Designing a minibinder for a Sphingobacterium peptidase S24/S26 domain

The starting design was a 64-residue minibinder that rested against its target with two helices and a strand. The target was a peptidase S24/S26A/S26B/S26C domain-containing protein from an unclassified Sphingobacterium. All structures and binding effects here were computed by a model, and none is an experimental finding.

Target sequence: MHNSYENNDPSVLRIKNELFFEQVKPLLKEGKPVQITVVGGSMRPFLKPGERIILKPIQERDLKIGHIVLADTKSGYVMHRIIRIKNNLIWMAGDGNLAQIEQIFKEEVFASVEVVIRNGKQINLQTASSKIAAMFWFLARPFRIFVYKIFKIK

Starting design: ESEAALQLRALVLEIAAALRRRGYPDIKIRFPPEGVEVYFRDREARRLMVERLRQQGVAVPPPQ

This is the structural model for those sequences.
Amino acid sequence: MHNSYENNDPSVLRIKNELFFEQVKPLLKEGKPVQITVVGGSMRPFLKPGERIILKPIQERDLKIGHIVLADTKSGYVMHRIIRIKNNLIWMAGDGNLAQIEQIFKEEVFASVEVVIRNGKQINLQTASSKIAAMFWFLARPFRIFVYKIFKIK
Amino acid sequence: ESEAALQLRALVLEIAAALRRRGYPDIKIRFPPEGVEVYFRDREARRLMVERLRQQGVAVPPPQ
């Protein structure tokens, strides 16, 4: 009669979304890199779902056009590429998005995305060639919208 | 959908798949807008999921 000690009674684990980054932020403040997995398609083609990326604490030098960052905004956490900076404002865009642009404050950025692990190799996302390719991709949005309207390919 | 939501959902699904392979097949998962709800038949499966989430830096609250 001691099923309660060995029992299979259902139990519920409830986890709020914001808790995912709650321990990540203190680790970044300590200067420790953190590794996470790319999820979703908003950073295609440069970051693909399933790839692992290395986050580092944000530094002022990381707030530059072409750099991929994580921000904690009022509408939630966002991982996108910086496309414009003016004073205390940053504009970000997902590489795989056709039209969306986010405007945020610099202080909302808490991490930089420095490295992607691809085929067992660490690839530096901070190289000039990587940033230039991404910016051409962003500038091609009008053409990509045209292709999407005809072929349904983003 | 926030990056935190996408990340948490993917992590929980991965851990649940691993636990199912290890002999804990009775794991049910729901995705309400504010987070993730996981239902366990086995307390050990719950403990293992909490442990793995904490290892990945998720600040899982203590059991109520």
């Amino acid at each position: 009669m001691h099923n309660s000690y060995e029992n299979n009674d259902p139990s519920v684990l409830r986890i709020k979304n914001e808790l995912f980054f709650e321990q990540v932020k203190p680790l970044l403040k300590e200067g420790k890199p953190v590794q996470i997995t790319v999820v979703g398609g908003s950073m295609r083609p440069f970051l693909k779902p399933g790839e692992r990326i290395i986050l580092k604490p944000i530094q002022e030098r990381d707030l530059k056009i072409g750099h991929i960052v994580l921000a904690d905004t009022k509408s939630g956490y966002v991982m996108h590429r910086i496309i414009r900076i003016k004073n205390n404002l940053i504009w970000m865009a997902g590489d795989g998005n056709l039209a969306q642009i986010e405007q945020i404050f610099k202080e909302e950025v808490f991490a930089s995305v420095e490295v992607v692990i691809r085929n067992g190799k660490q690839i530096n996302l901070q190289t000039a060639s990587s940033k230039i390719a991404a910016m051409f991709w962003f500038l091609a949005r009008p053409f990509r919208i045209f292709v999407y309207k005809i072929f349904k390919i983003k | 959908e926030s990056e935190a939501a996408l990340q948490l959902r993917a992590l929980v699904l991965e851990i649940a798949a691993a636990l199912r392979r290890r002999g804990y097949p009775d794991i049910k998962i729901r995705f309400p807008p504010e987070g993730v709800e996981v239902y366990f038949r086995d307390r050990e499966a719950r403990r293992l999921m909490v442990e793995r989430l904490r290892q990945q830096g998720v600040a899982v609250p203590p059991p109520q």

The binder's first helix lay across target F20, F21, V39, Y77 and M79. Its second strand paired, backbone to backbone, with target S11, L13 and I15. Its second helix covered target L13, and the following loop reached target L19, F20 and Q23. Every replacement below was made in the binder, on the running best.

Round 1. V36T/Y39F changed the second strand, where V36 made a backbone hydrogen bond with target I15 and Y39 leaned on target V12. Relative to the starting design, predicted binding improved, and the variant became the running best. Both contacts survived, while binder E3 reached target L70 and binder F40 and R46 gained contacts with target S11. A ring without a hydroxyl may suit the nonpolar valine, and threonine keeps a branched shape that favors strands, but neither replacement was tested alone.

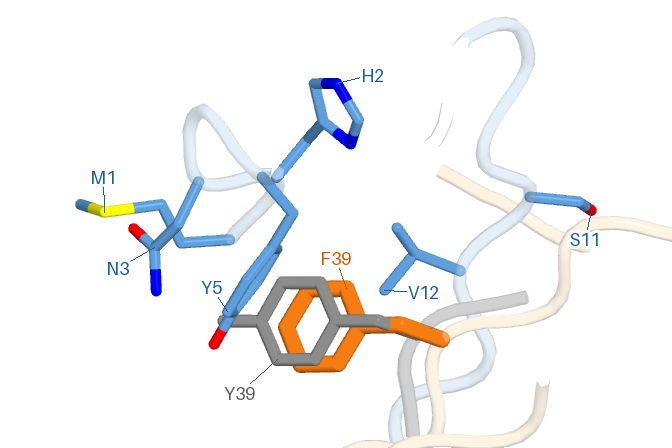
Y39F near target S11 and V12, with the old side chain gray, the new one orange and the target's residues blue. Dashes in these pictures mark polar contacts in a single prediction; the text goes by what most predictions agree on, which may be fewer bonds.

Round 2. A5L/P33K altered two neighbors of target N17: A5 touched it from the first helix, and P33 hydrogen-bonded to it through the loop backbone. Predicted binding went sharply downward. The model could not place the variant reliably. Leucine may have crowded N17, or the loop may have needed proline's rigidity.

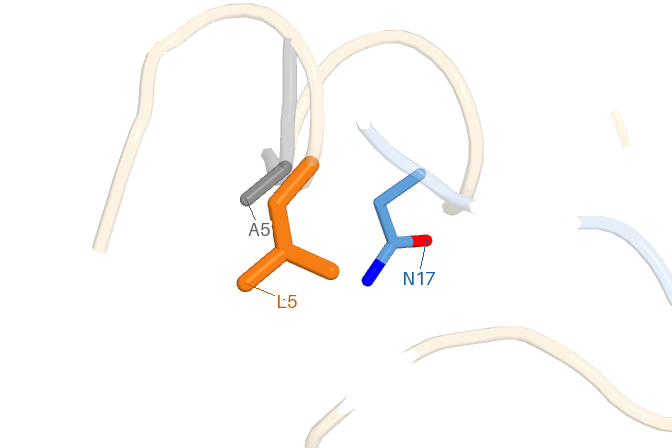
A5L beside target N17.

Round 3. A4Y/K28L replaced A4, which nestled against target N17, F21 and Y77, and K28, a first-strand residue with no regular target contact. With these introduced, predicted affinity fell steeply. No dependable binding arrangement emerged. The likelier cause was tyrosine, whose ring would need far more room than alanine's methyl group.

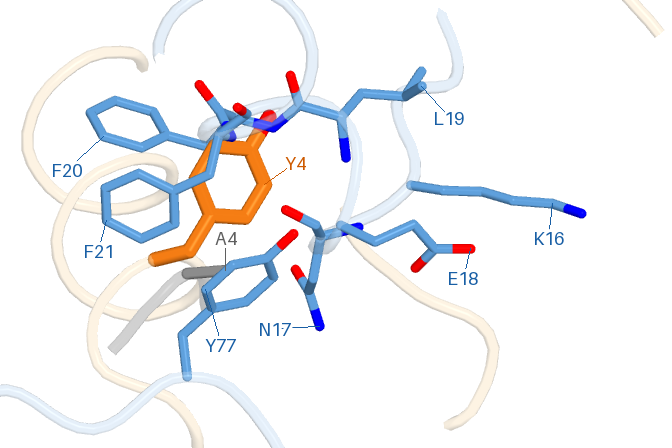
A4Y laid onto the earlier design's pose, among target N17, F20, F21 and Y77.

Round 4. Q7H/D26N paired a first-helix change with a loop change. Q7 lay against target F20 and V39 and hydrogen-bonded to the backbone of target T37, whereas D26 had no lasting contact. In predicted binding, the variant was severely impaired. Its position on the target was uncertain. Histidine's rigid ring perhaps could not reach the backbone as glutamine's flexible amide did.

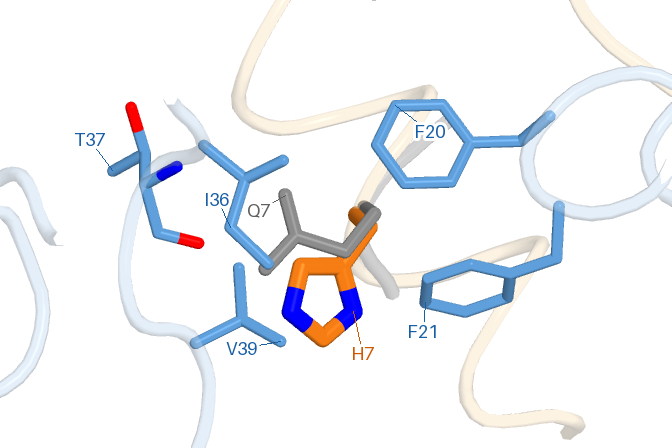
Q7H with target F20, F21, T37 and V39.

Round 5. E37Q/G57D replaced E37, a second-strand residue salt-bridged to target R14, and G57, a loop residue that grazed target L19, F20 and Q23. Predicted affinity was classed as improved, and both replacements were carried forward. Q37 only brushed target L13 and R14, and D57 made slight contact with target R52. The binder shifted, bringing its Q7, L8 and L53 against target F21, N17 and L19, respectively. Binder E34 lost its hydrogen bonds to target N17, and binder E3 left target L70. The new seating may have outweighed the lost salt bridge, since exposed charge pairs often contribute little.

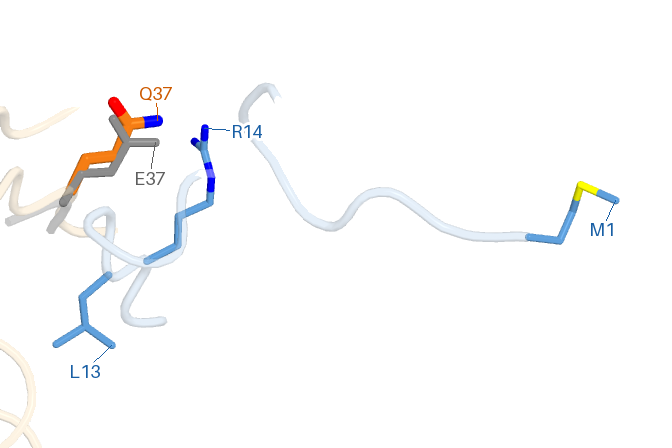
E37Q beside target L13 and R14.

Round 6. L6R/Q7R put two arginines in the first helix. L6 had touched target V39, while Q7 contacted target F20, F21 and V39 and bonded to the target's T37 backbone. With the running best as the baseline, the pair greatly lowered predicted affinity. The model found no trustworthy placement. Long, charged side chains probably suited this largely nonpolar patch poorly.

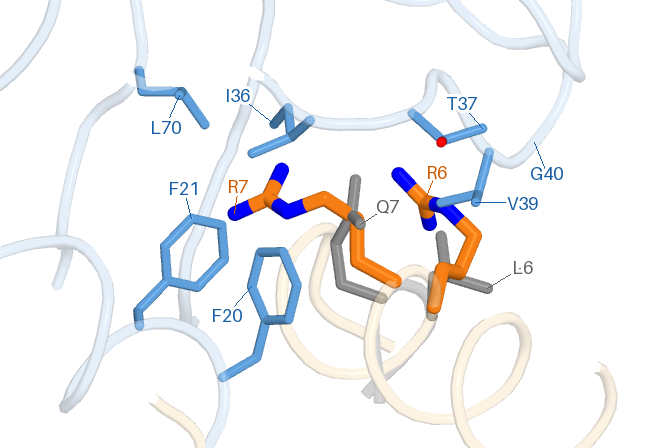
L6R/Q7R laid onto the earlier design's pose, near target F20, F21, T37 and V39.

Round 7. E3D/A10E also changed the first helix. E3 rested on target F21 and Y77 and shared a backbone hydrogen bond with the latter, while A10 skimmed target V39. Relative to the running best, predicted binding deteriorated greatly. The complex could not be modelled with confidence. Aspartate may have been too short to lie along the aromatic rings, or the new glutamate may have put charge too near the valine.

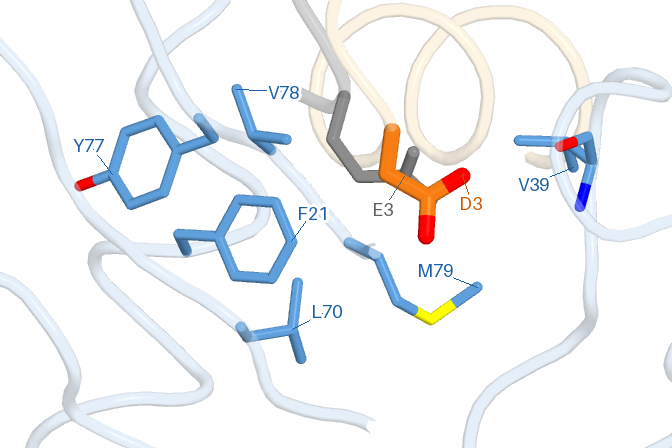
E3D laid onto the earlier design's pose, near target F21, Y77 and M79.

Round 8. L53I/A59L replaced L53, which touched target I15 and L19 from the second helix and made a backbone hydrogen bond to target Q23, and A59, a loop residue by then without a stable contact. Predicted binding moved in no clear direction, so the running best stayed. I53 kept the hydrogen bond but lost both nonpolar contacts. L59 settled against target F20 and V24 and paired with the backbone of target Q35. Gains and losses may have cancelled.

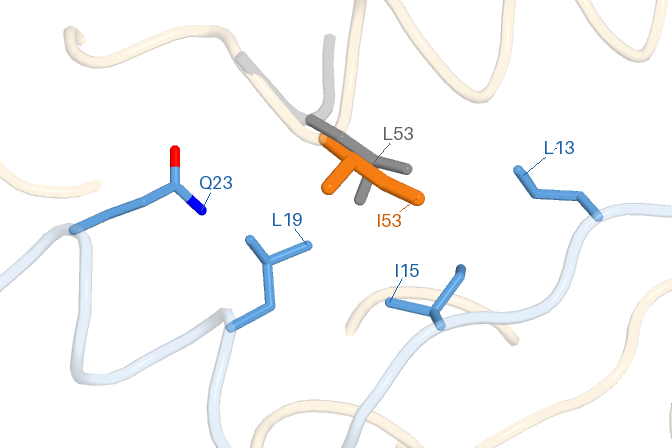
L53I near target I15, L19 and Q23.

Round 9. Q7H/R46L replaced Q7, still between target F20, F21 and V39 and bonded to target T37, and R46 of the second helix. R46 touched target S11 and hydrogen-bonded to the backbone of target P10 and V12. With the pair introduced, predicted affinity fell a long way. No reliable complex resulted. Leucine cannot make arginine's side-chain hydrogen bonds, but Q7H had accompanied a similar loss in round 4 and might have been enough alone.

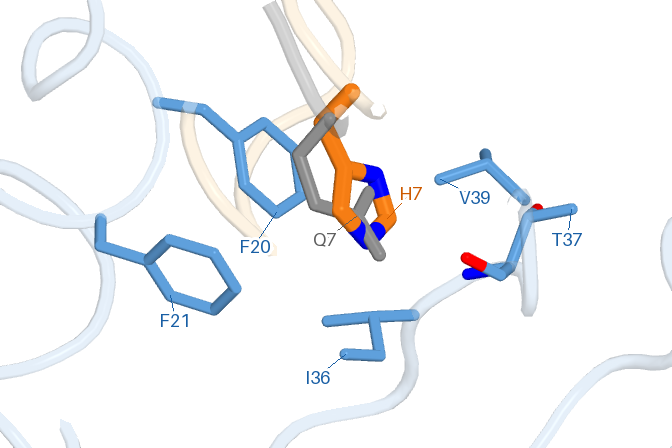
Q7H among target F20, F21, I36, T37 and V39.

Round 10. A4G/V50W shrank A4, which touched target N17, F21 and Y77, and enlarged V50, which touched target L13 from the second helix. In modelled binding the variant was improved, and it became the running best. G4 only grazed its three neighbors, while W50 kept the contact with target L13. Binder R46 now also touched that leucine, and binder L8 left target N17. Tryptophan's broad ring may have covered the leucine more fully. Together with round 3, the result suggested little spare room at binder position 4, though glycine's own contribution was not isolated.

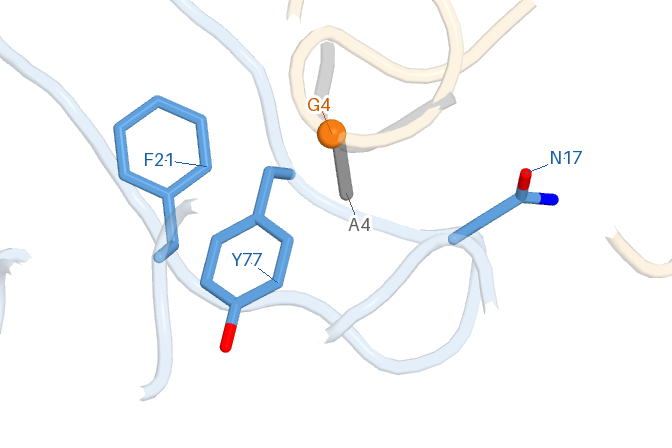
A4G facing target N17, F21 and Y77.

Round 11. E3Y/R30V replaced E3, which lay against target F21, Y77 and M79 and bonded to the Y77 backbone, and R30, a first-strand residue with no persistent target contact. Predicted affinity was classed as compromised. Y3 kept the old contacts, added target V39 and L70, and hydrogen-bonded to the V39 backbone. V30 stayed clear of the target, and binder L53 lost target L19. The contacts did not readily explain the decline.

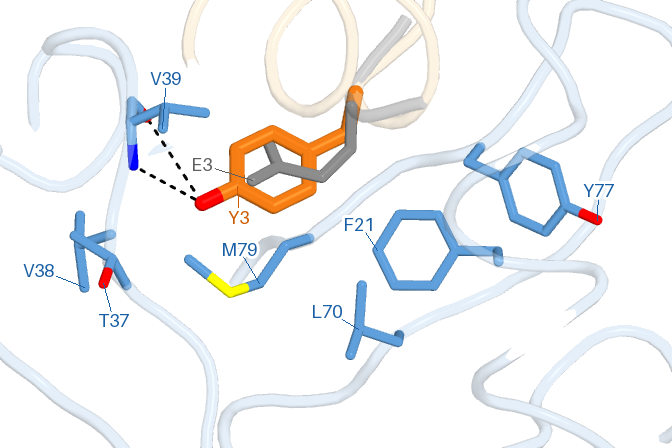
E3Y with target F21, V39, L70, Y77 and M79.

Round 12. E3Y/A59E again replaced the glutamate beside target F21, Y77 and M79, this time with A59, which lightly touched target P33. Against the running best, the pair lowered predicted affinity. Y3 made the same added contacts, and E59 remained marginal. Binder Q37, L53 and V58 lost contacts with target R14, L19 and Q35, respectively. Two declines sharing E3Y suggested that the larger ring gained locally while unsettling the fit elsewhere.

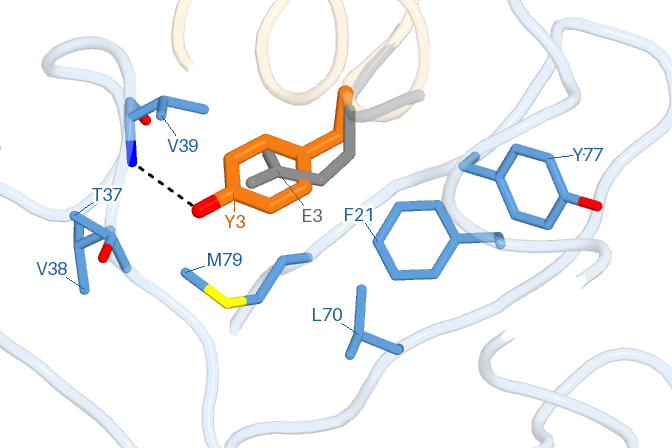
E3Y near target F21, T37, V39 and Y77.

Round 13. R30V/G35W replaced R30, which sat away from the interface, and G35, a second-strand residue that skimmed target I15, K16 and N17. Compared with the running best, predicted binding deteriorated sharply. V30 again had no regular contact. W35 pressed against target R14, I15 and K16 and made a backbone hydrogen bond to target N17, but binder L53 lost its hold on target I15, L19 and Q23. Because R30V had accompanied a milder decline in round 11, tryptophan was the stronger suspect, perhaps levering the second helix away.

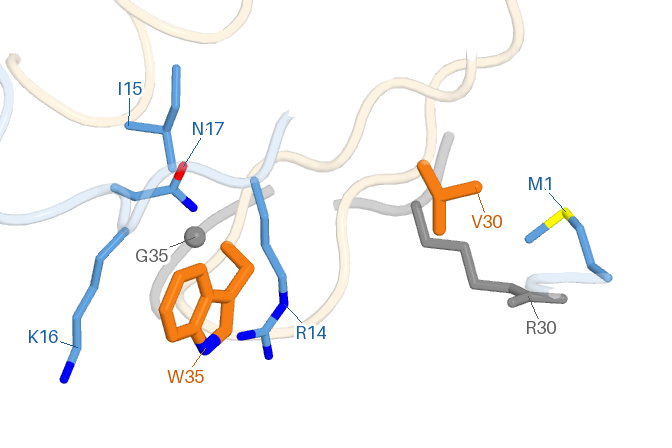
G35W and R30V, with target R14, I15, K16 and N17.

Round 14. Q7F/R46Y introduced two aromatic rings. Q7 had held its usual place by target F20, F21, T37 and V39, while R46 touched target S11 and L13 and bonded to the target's V12 backbone. The predicted direction of binding was steeply downward. The model could not settle on a placement. Phenylalanine might seem suited to aromatic neighbors, but it cannot supply glutamine's hydrogen bond, and tyrosine may have been a poor substitute for arginine.

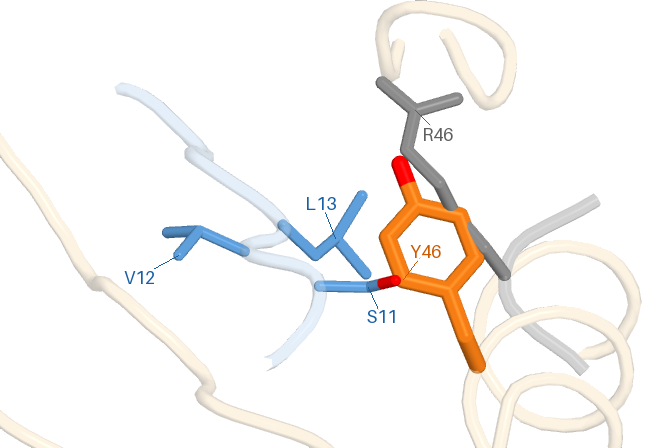
R46Y beside target S11, V12 and L13.

Round 15. E34D/R54G shortened two peripheral side chains. E34, in a loop, brushed target K16 and N17, and R54, in the second helix, brushed target Q23. With both introduced, predicted affinity held roughly steady, and the running best was retained. The new residues also made only faint contact. Binder V58 gained target F20, while binder V60 lost target P33 and V34. Neither original side chain appeared to contribute much.

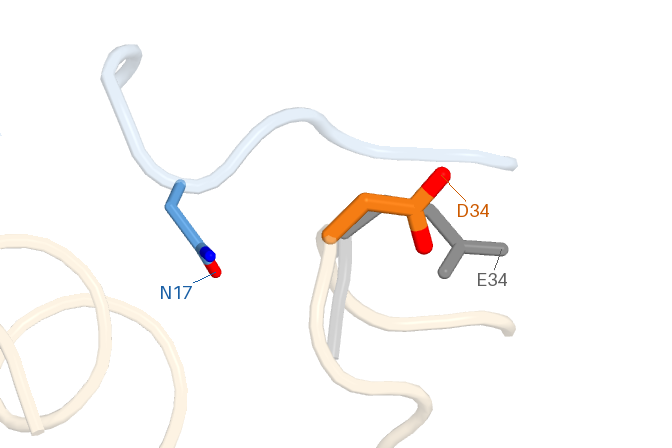
E34D near target N17.

Round 16. G35L/V58H replaced the glycine beside target I15, K16 and N17, and V58, a loop residue that touched target V34 and paired with the backbone of target Q35. In predicted binding, the variant was heavily impaired. It had no convincing position on the target. As in round 13, bulk at binder position 35 may have been responsible, although a polar histidine might also have fitted poorly against target V34.

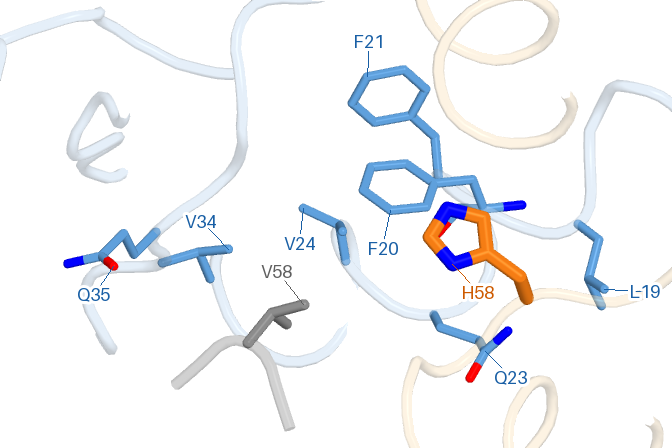
V58H laid onto the earlier design's pose, near target F20, V24, V34 and Q35.

Round 17. Q7R/R46Y replaced Q7, bonded to target T37 beside F20, F21 and V39, and R46, bonded to target V12 beside S11 and L13. Predicted affinity was classed as severely compromised. The model gave no reliable arrangement. Histidine, arginine and phenylalanine at binder position 7 had all accompanied large losses, suggesting that glutamine's size and hydrogen bonding both mattered. R46 was never changed without Q7, so its importance remained unresolved.

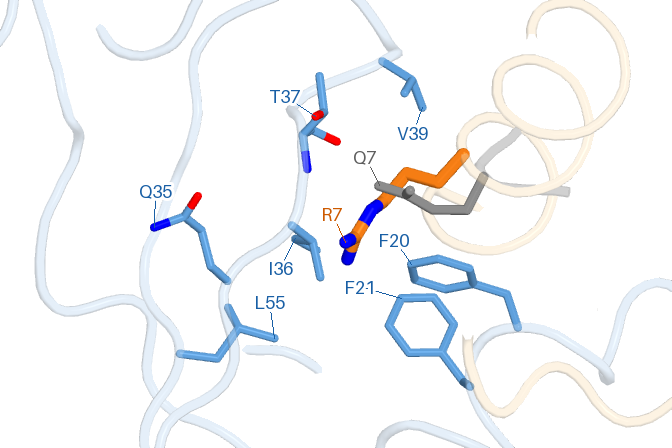
Q7R laid onto the earlier design's pose, near target F20, F21, T37 and V39.

The best design overall came from round 10 and carried A4G/V36T/E37Q/Y39F/V50W/G57D. It was predicted to bind far better than the starting design, with a confidently modelled interface.

Final design: ESEGALQLRALVLEIAAALRRRGYPDIKIRFPPEGTQVFFRDREARRLMWERLRQQDVAVPPPQ

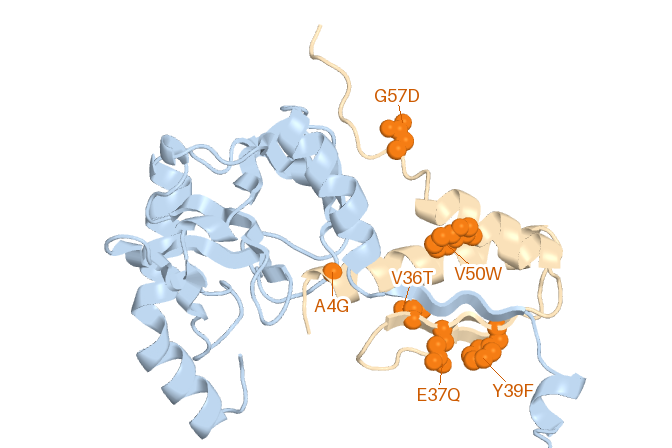
The whole final complex, with the target pale blue, the binder pale orange and the side chains that differ from the start as orange spheres.

For this target, the predictions favored a close-fitting first helix. That meant glutamine at binder position 7, bonded to the target's T37 backbone, glutamate at 3 against target F21 and Y77, and a very small residue at 4. They also favored backbone pairing of binder positions 36, 38 and 40 with target I15, L13 and S11, with phenylalanine at binder 39 over target V12 and no need for a salt bridge to target R14. In the preferred second helix, M49 and W50 covered target L13, L53 met target I15 and L19, and R46 bonded to the target's V12 backbone.

The predictions argued against replacing binder Q7, adding bulk at binder positions 3, 4 or 35, and bringing new charges near target V39. Because replacements came in pairs, these preferences remained inferences. Extra contacts at one position did not reliably improve predicted binding when contacts elsewhere were lost.